Replacements in a minibinder against an archaeal DUF211 protein

The starting design is an 88-residue minibinder with no reliably modelled position on its target, a DUF211 domain-containing protein from Archaea.

Target sequence: MARLKMLVLDVLKPSEPSIVDMAKKLGEMDGVDGVEISVLEIDRRVETVKITLEGSSLNFEKINAALDRYGATIHSIDKVASGKKLINPS

Starting design: GRPLTKEEREFEKIAILFEYEFEILQTLVAKYEAAGGTSQELKDEMQNIFKYFKQSYENLQEFPMITEQMVRDYEDMERELKRLGVIN

The predicted pose of the binder on its target:
């Protein structure tokens, strides 16, 4: 019954594709109301980014699959919020 | 343990991507063969992931820490995808 409302992910990605493309694609997914991507570290070959997703019913498996299609992977899950409403809406 | 050097941290990040892409390709190959080796959707997915897998491999080759297993994994997957007609 409880739905995922927020995820904050630490993600490893190749230098391409851009975070602009990733944010647009993730934001278009069903159940996603908003996406924010912040760059945490830029190495020559790999970028580490923080992806914040908010929505009515986030589907973690579909979000992970979308990241896989960009050659990216979730390094860690930094924050999860579930339930009827967010405790601390941003 | 001691802190990793900058080079070791970069290699580790690329290796993580490489191994994950390899696992995805293994899964897609199995699905493609189970579906009769004719699914264009699965073929397109394999081609997309292989693009990233190849880039990760080329990046790993710049580091002395690349393992023989990584080289074998890449060469075996490339050969398999060519056999299946997924890549040229």

All structures here are computed, and every verdict on binding is a prediction from a modelled interface, not a measurement. Each step makes replacements in the incumbent, the best design so far, and is compared with it.

1. How do E10W and L17E, both in the binder's first helix, alter the interaction? It is predicted to weaken. One trades an acid for a bulky aromatic, and the other puts a charge in place of a hydrophobic side chain. Neither design settles convincingly on the target, so contacts cannot explain the difference. The starting design remains the incumbent.

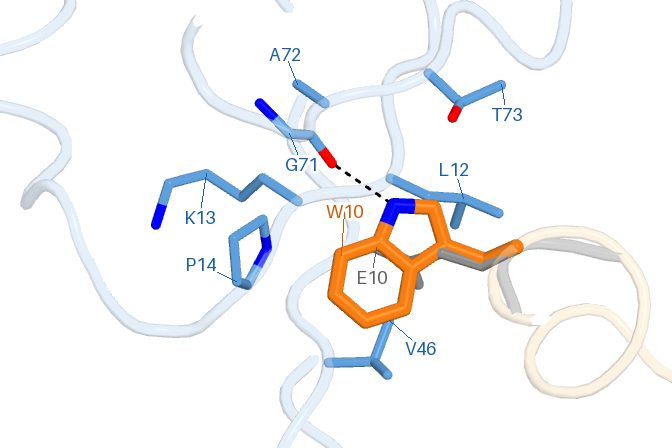
E10W near target L12, V46 and T73, with the old binder laid onto the new pose, the old side chain gray, the new one orange and target residues blue. In every panel, a dashed line is a polar contact in that particular model; only those that persist from model to model count as bonds in the text.

2. What is the expected effect of Y20R, also in the first helix? Binding is expected to improve greatly. The binder now takes a definite position, with R20 forming a salt bridge to D68 on a target helix and resting against T73 on a strand. Pairing a long, positive side chain with that acid probably anchors it. Y20R is carried forward.

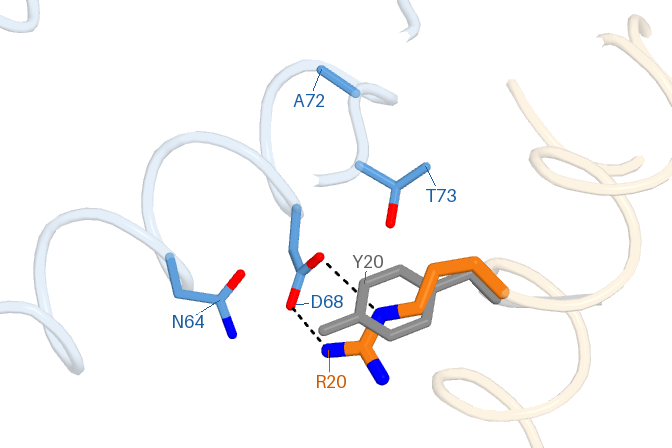
Y20R with target N64, D68, A72 and T73.

3. Do K13V in the first helix and Y52L in the second leave the target bound more firmly? No, far less firmly by prediction. Binder K13 lay against target L12 and V46 and formed salt bridges with E41 and D43. Binder Y52 covered P14, Y70 and G71 and hydrogen-bonded to the Y70 backbone. With the charge and the ring both gone, the binder has no dependable placement. Either loss could be responsible, and neither replacement is kept.

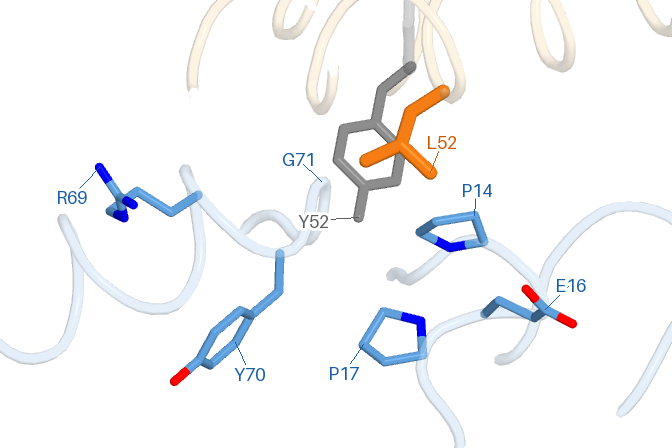
Y52L with target P14, R69, Y70 and G71.

4. Does the variant with E21H and Y52W lose affinity? No, it gains predicted affinity. Binder E21 only grazed target G71, whereas H21 hydrogen-bonds to its backbone. W52 covers P14, Y70 and G71 as tyrosine did, but its backbone hydrogen bond goes to R69. A broader ring may suit this proline and glycine surface, though the credit cannot be divided. Both replacements join the incumbent.

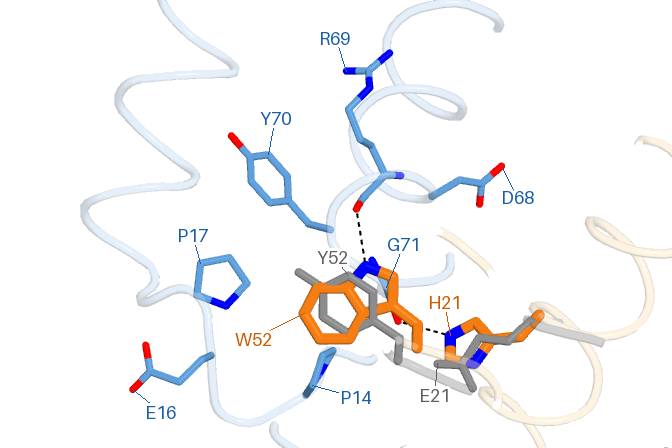
Y52W and E21H with target P14, R69, Y70 and G71.

5. How do I14L and R20E alter the interaction? The prediction is a weaker one. Binder L14 touches target R45 and V46 just as isoleucine did. E20 still meets T73 but cannot form a salt bridge with D68, another acid. That loss is the likelier cause, even though binder I49 gains contact with D68. The incumbent stays.

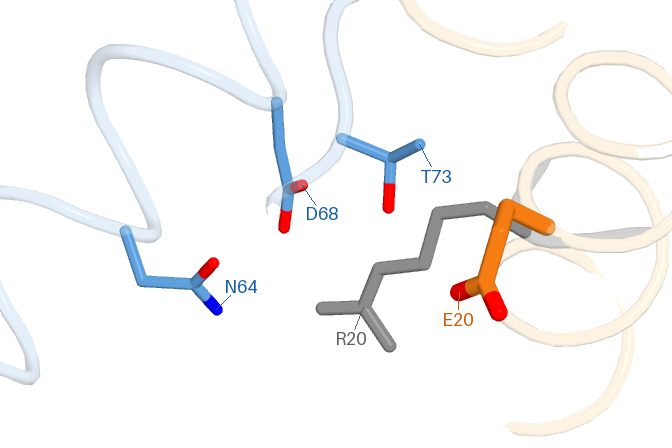
R20E with target N64, D68 and T73.

6. What should H21S and W52N do to binding? They are expected to diminish it. Binder S21 loses the hydrogen bond to G71 and makes no lasting contact. N52 reaches only G71, giving up P14, Y70 and the bond to the R69 backbone. These small polar side chains appear to leave the patch poorly covered, and both are discarded.

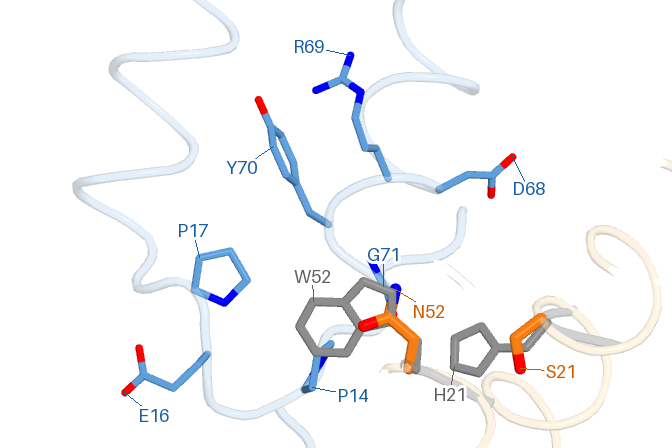
W52N and H21S with target P14, R69, Y70 and G71.

7. Does I14V leave the target held more firmly? No, about as firmly in the model. The shorter valine keeps target V46 but loses R45, while binder L17 gains contact with V46. The position seems to tolerate a modest trim, but the incumbent keeps I14.

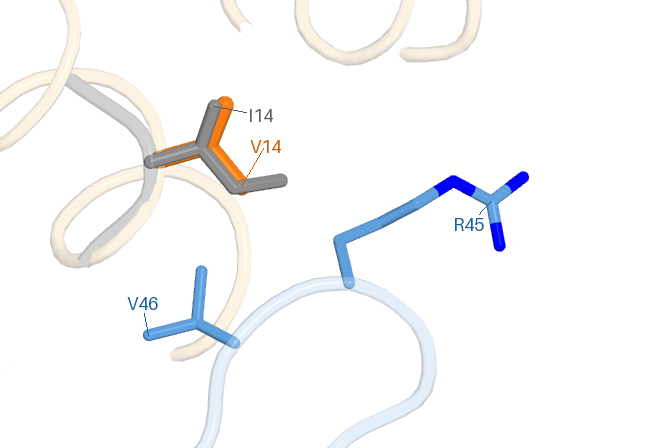
I14V with target R45 and V46.

8. Does the K13L variant lose affinity? Yes, predicted affinity falls. Leucine preserves the contacts with target L12 and V46 but cannot form the salt bridges to E41 and D43. Binder F63 newly touches R45 without making up the difference. Since this replacement comes alone, it suggests that lysine's charged tip matters, and K13 stays.

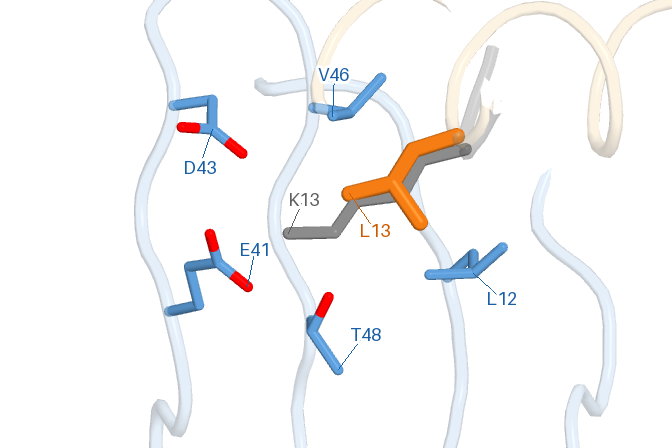
K13L with target L12, E41, D43 and V46.

9. How does E62M, in the second helix, alter the interaction? It leaves the predicted strength essentially unchanged. The salt bridge from binder E62 to R45, on a target loop, gives way to methionine lying against the same arginine. Nonpolar contact may compensate, or the bridge may contribute little. The incumbent retains E62.

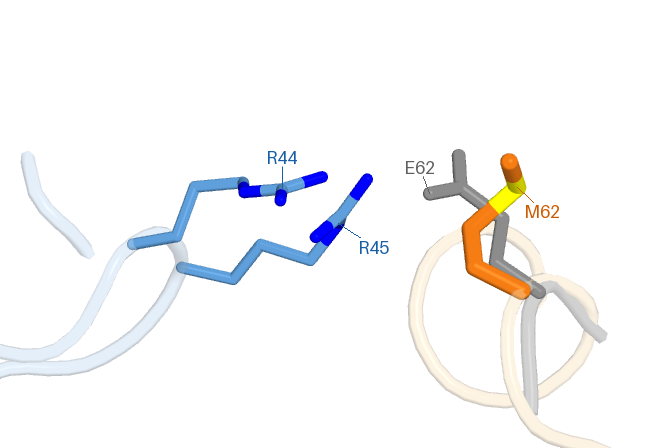
E62M with target R44 and R45.

10. What is the expected effect of K13M with N59Y? Binding is expected to weaken. Binder M13 touches target L12, D43 and V46 but forms no salt bridges, while Y59 meets R45 as asparagine did. Binder R9 gains contact with E41, and L17 with P14. The missing charge at 13 is the likely cause, as with K13L, and the pair is dropped.

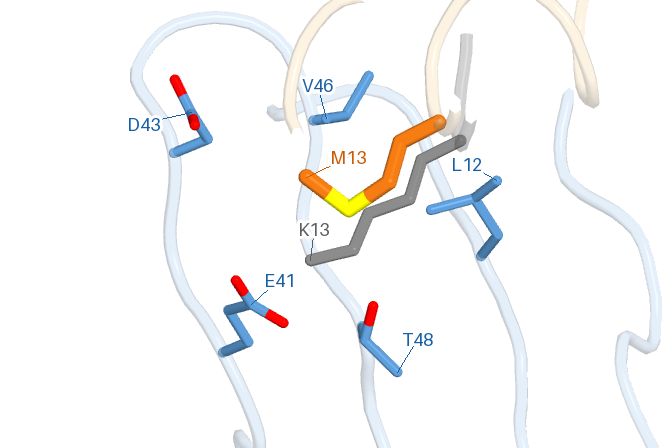
K13M with target L12, E41, D43 and V46.

11. Is the target bound more firmly with N59G? No, the predicted hold is much the same. Removing this second-helix side chain leaves only a glancing contact with target R45, while binder L17 picks up V46. The asparagine apparently contributes little, but with no gain from glycine the incumbent is unchanged.

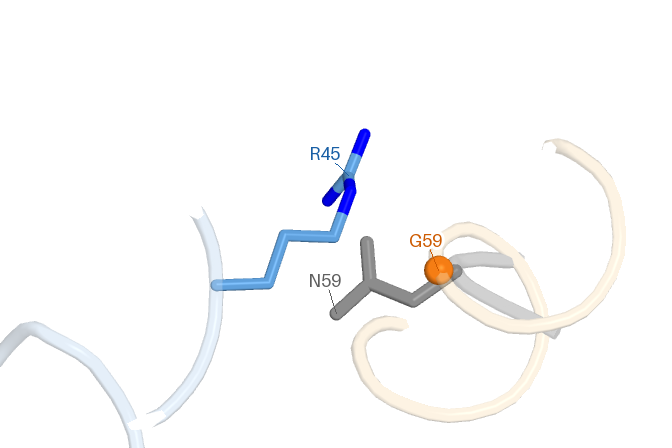
N59G with target R45.

12. Do W52Y and N59D together cost affinity? No, predicted affinity is preserved. Binder Y52 still covers P14, Y70 and G71 but lacks the hydrogen bond to the R69 backbone. D59 adds a salt bridge to its contact with R45, and binder L17 again reaches V46. A loss and a gain may cancel, or both may be minor. Neither replacement is adopted.

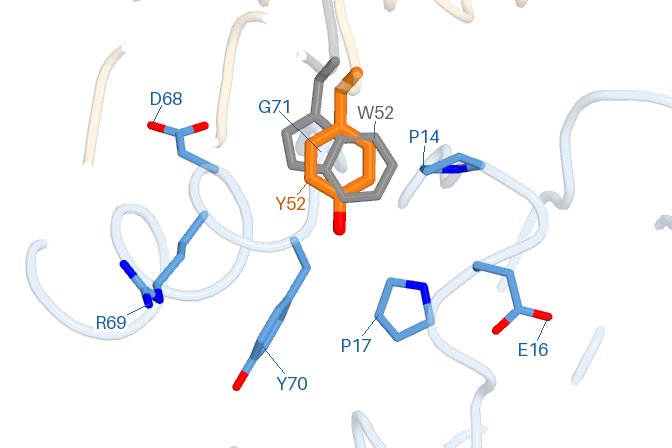
W52Y with target P14, R69, Y70 and G71.

13. How do K13R and F63L, the latter in a binder loop, alter the interaction? It is predicted to diminish. Binder R13 keeps lysine's contacts with L12 and V46 and its salt bridges with E41 and D43. Neither side chain at 63 consistently touches the target, and L17 gains V46. The contacts do not explain the decline, so arginine cannot be assumed to stand in for lysine. The incumbent stands.

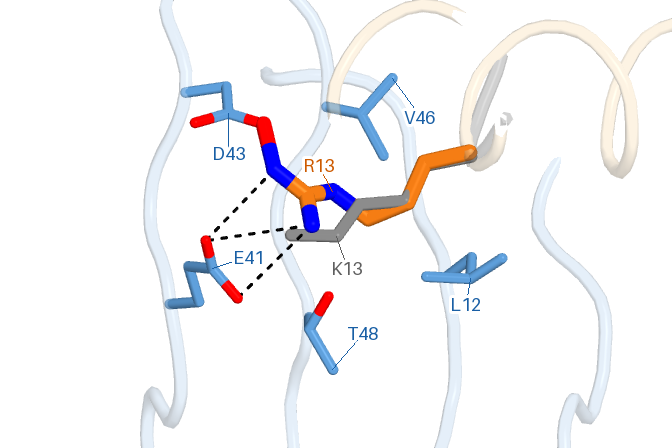
K13R with target L12, E41, D43 and V46.

14. What is expected of R9E with I24E, both in the first helix? Binding is expected to suffer. Binder R9 formed a salt bridge with target E41, and I24 rested against D68. Each new glutamate now sits near one of those acids. Repulsion is a plausible cause at either site, and both replacements are set aside.

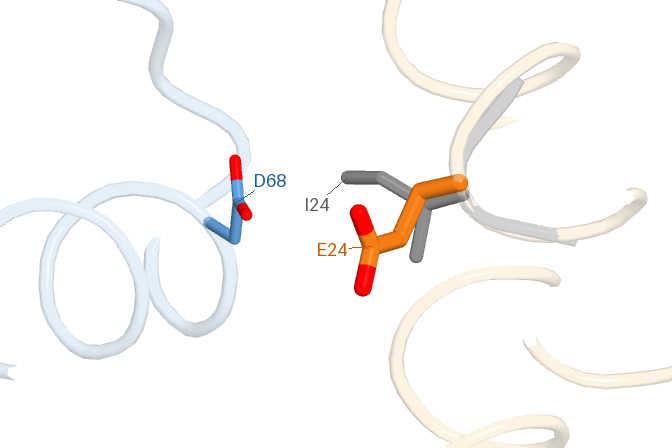
I24E with target D68.

15. Do H21Y and E62Y leave the target bound more firmly? No, less firmly by prediction. Binder Y21 keeps the hydrogen bond to G71 and also lies against it, while Y62 trades the R45 salt bridge for simple contact. Binder W52 gains E16 and P17, but L17 loses A72. E62M gave up the same bridge without harm, so the bulky rings may be shifting the fit. Neither is kept.

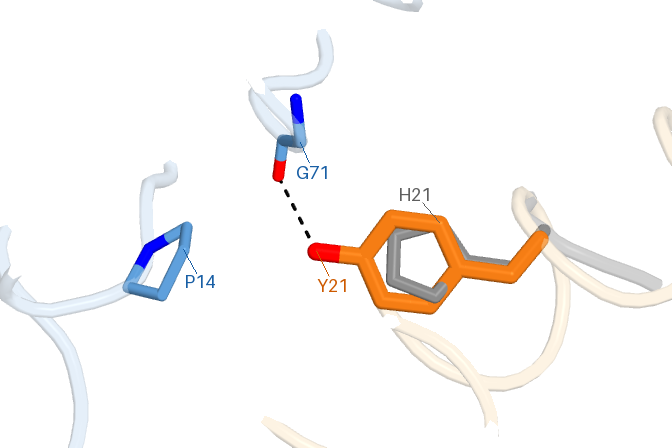
H21Y with target P14 and G71.

16. Does the variant with R20Y and I24A lose affinity? Yes, and the predicted loss is large. Binder Y20 touches D68 and T73, but offers D68 a hydrogen bond in place of a salt bridge, and A24 no longer reaches that acid. Binder L17 loses A72 and N48 loses its bond to the R69 backbone, although F63 gains R45. The drop exceeds that with I14L and R20E, so more than the missing bridge is probably involved. The incumbent stays.

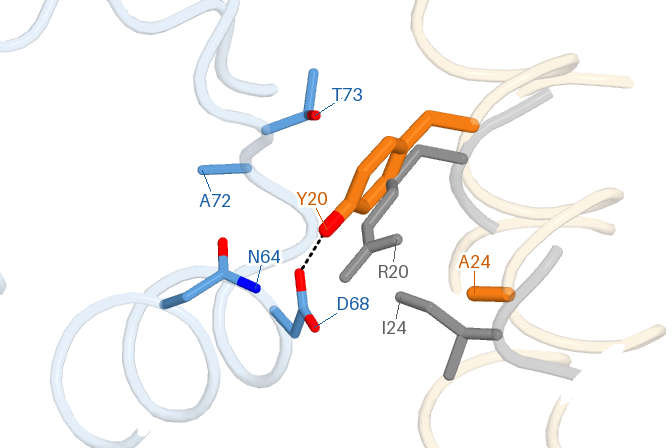
R20Y and I24A with target N64, D68, A72 and T73.

17. How do I24V and N59H alter the interaction? It is predicted to strengthen. Binder V24 only brushes D68, while I49 comes into contact with that acid. H59 meets R45 as asparagine did, and H21 loses its hydrogen bond to G71. The helices may sit more comfortably, but the contacts offer no clear explanation and neither replacement is tested alone. Both are carried forward.

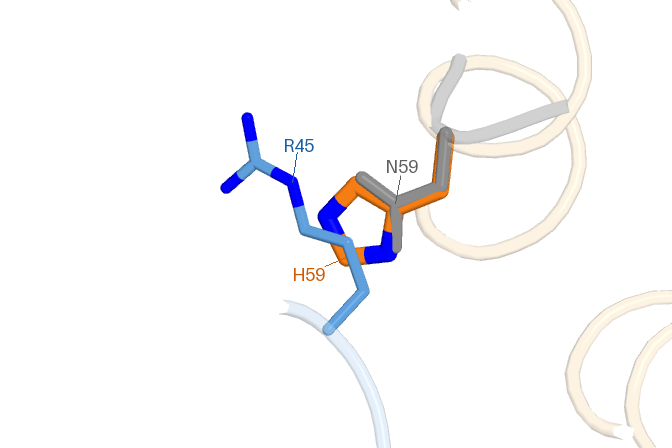
N59H with target R45.

18. What is the expected effect of K13L on this incumbent? Binding is expected to diminish. Leucine again keeps L12 and V46 but forfeits the salt bridges to E41 and D43. Binder E10 also loses its contact with D43 and its hydrogen bonds to the R44 and R45 backbone, suggesting that K13 helps seat this part of the helix. H21 regains its bond to G71, which is not enough. K13 stays.

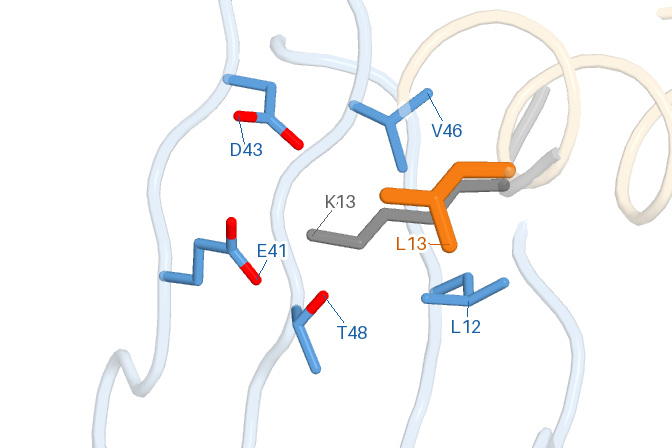
K13L with target L12, E41, D43 and V46.

19. Does R9K leave the target held more firmly? No, just as firmly in the model. In this incumbent, binder R9 only skims target E41, and K9 makes no persistent contact. There seems to be little to lose here, and R9 is retained.

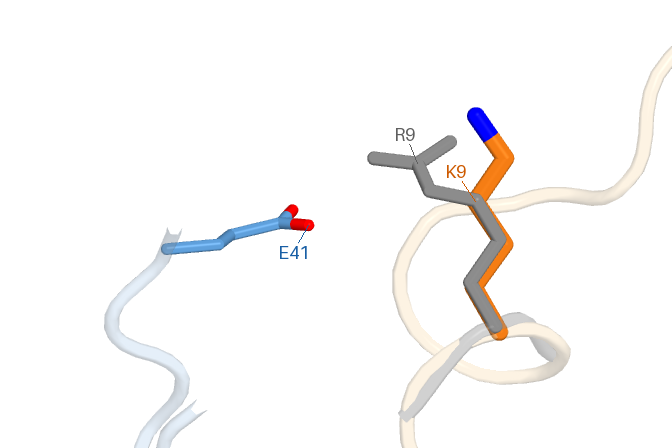
R9K with target E41.

The best design overall comes from step 17 and carries Y20R, E21H, I24V, Y52W and N59H. Its interface is confidently modelled, and its predicted binding is far better than the starting design's.

Final design: GRPLTKEEREFEKIAILFERHFEVLQTLVAKYEAAGGTSQELKDEMQNIFKWFKQSYEHLQEFPMITEQMVRDYEDMERELKRLGVIN

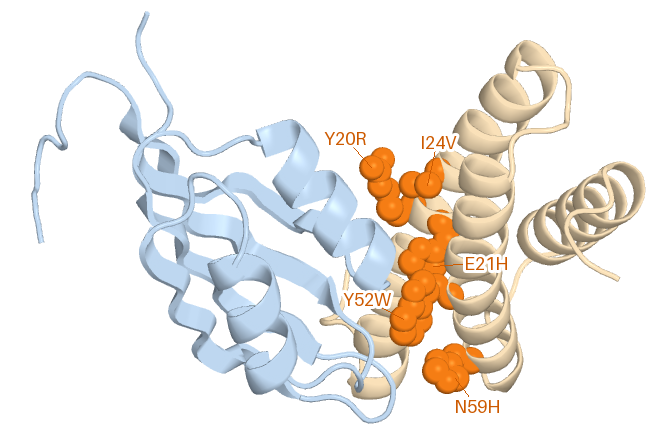
The whole final complex, with the target pale blue, the binder pale orange and the side chains that differ from the start as orange spheres.

The predictions favor positive side chains facing the target's acids: arginine at binder position 20 for D68, and lysine at 13 for E41 and D43. Between them, binder I14, I16 and L17 provide nonpolar contact across target L12, V46, A72 and T73, while E10 hydrogen-bonds to the R44 and R45 backbone. Position 52 favors an aromatic ring over P14, Y70 and G71, with tryptophan also bonding to the R69 backbone alongside binder N48.

The best design pairs this with histidine at 21, against G71, and valine at 24, though neither has been shown to help alone. Binder positions 59 and 62, facing R45, are more forgiving, and a salt bridge there appears optional. The predictions argue against uncharged residues at 13 or 20, acids facing target E41 or D68, and small side chains at 52. They also caution against bulky rings at 21 and 62 together.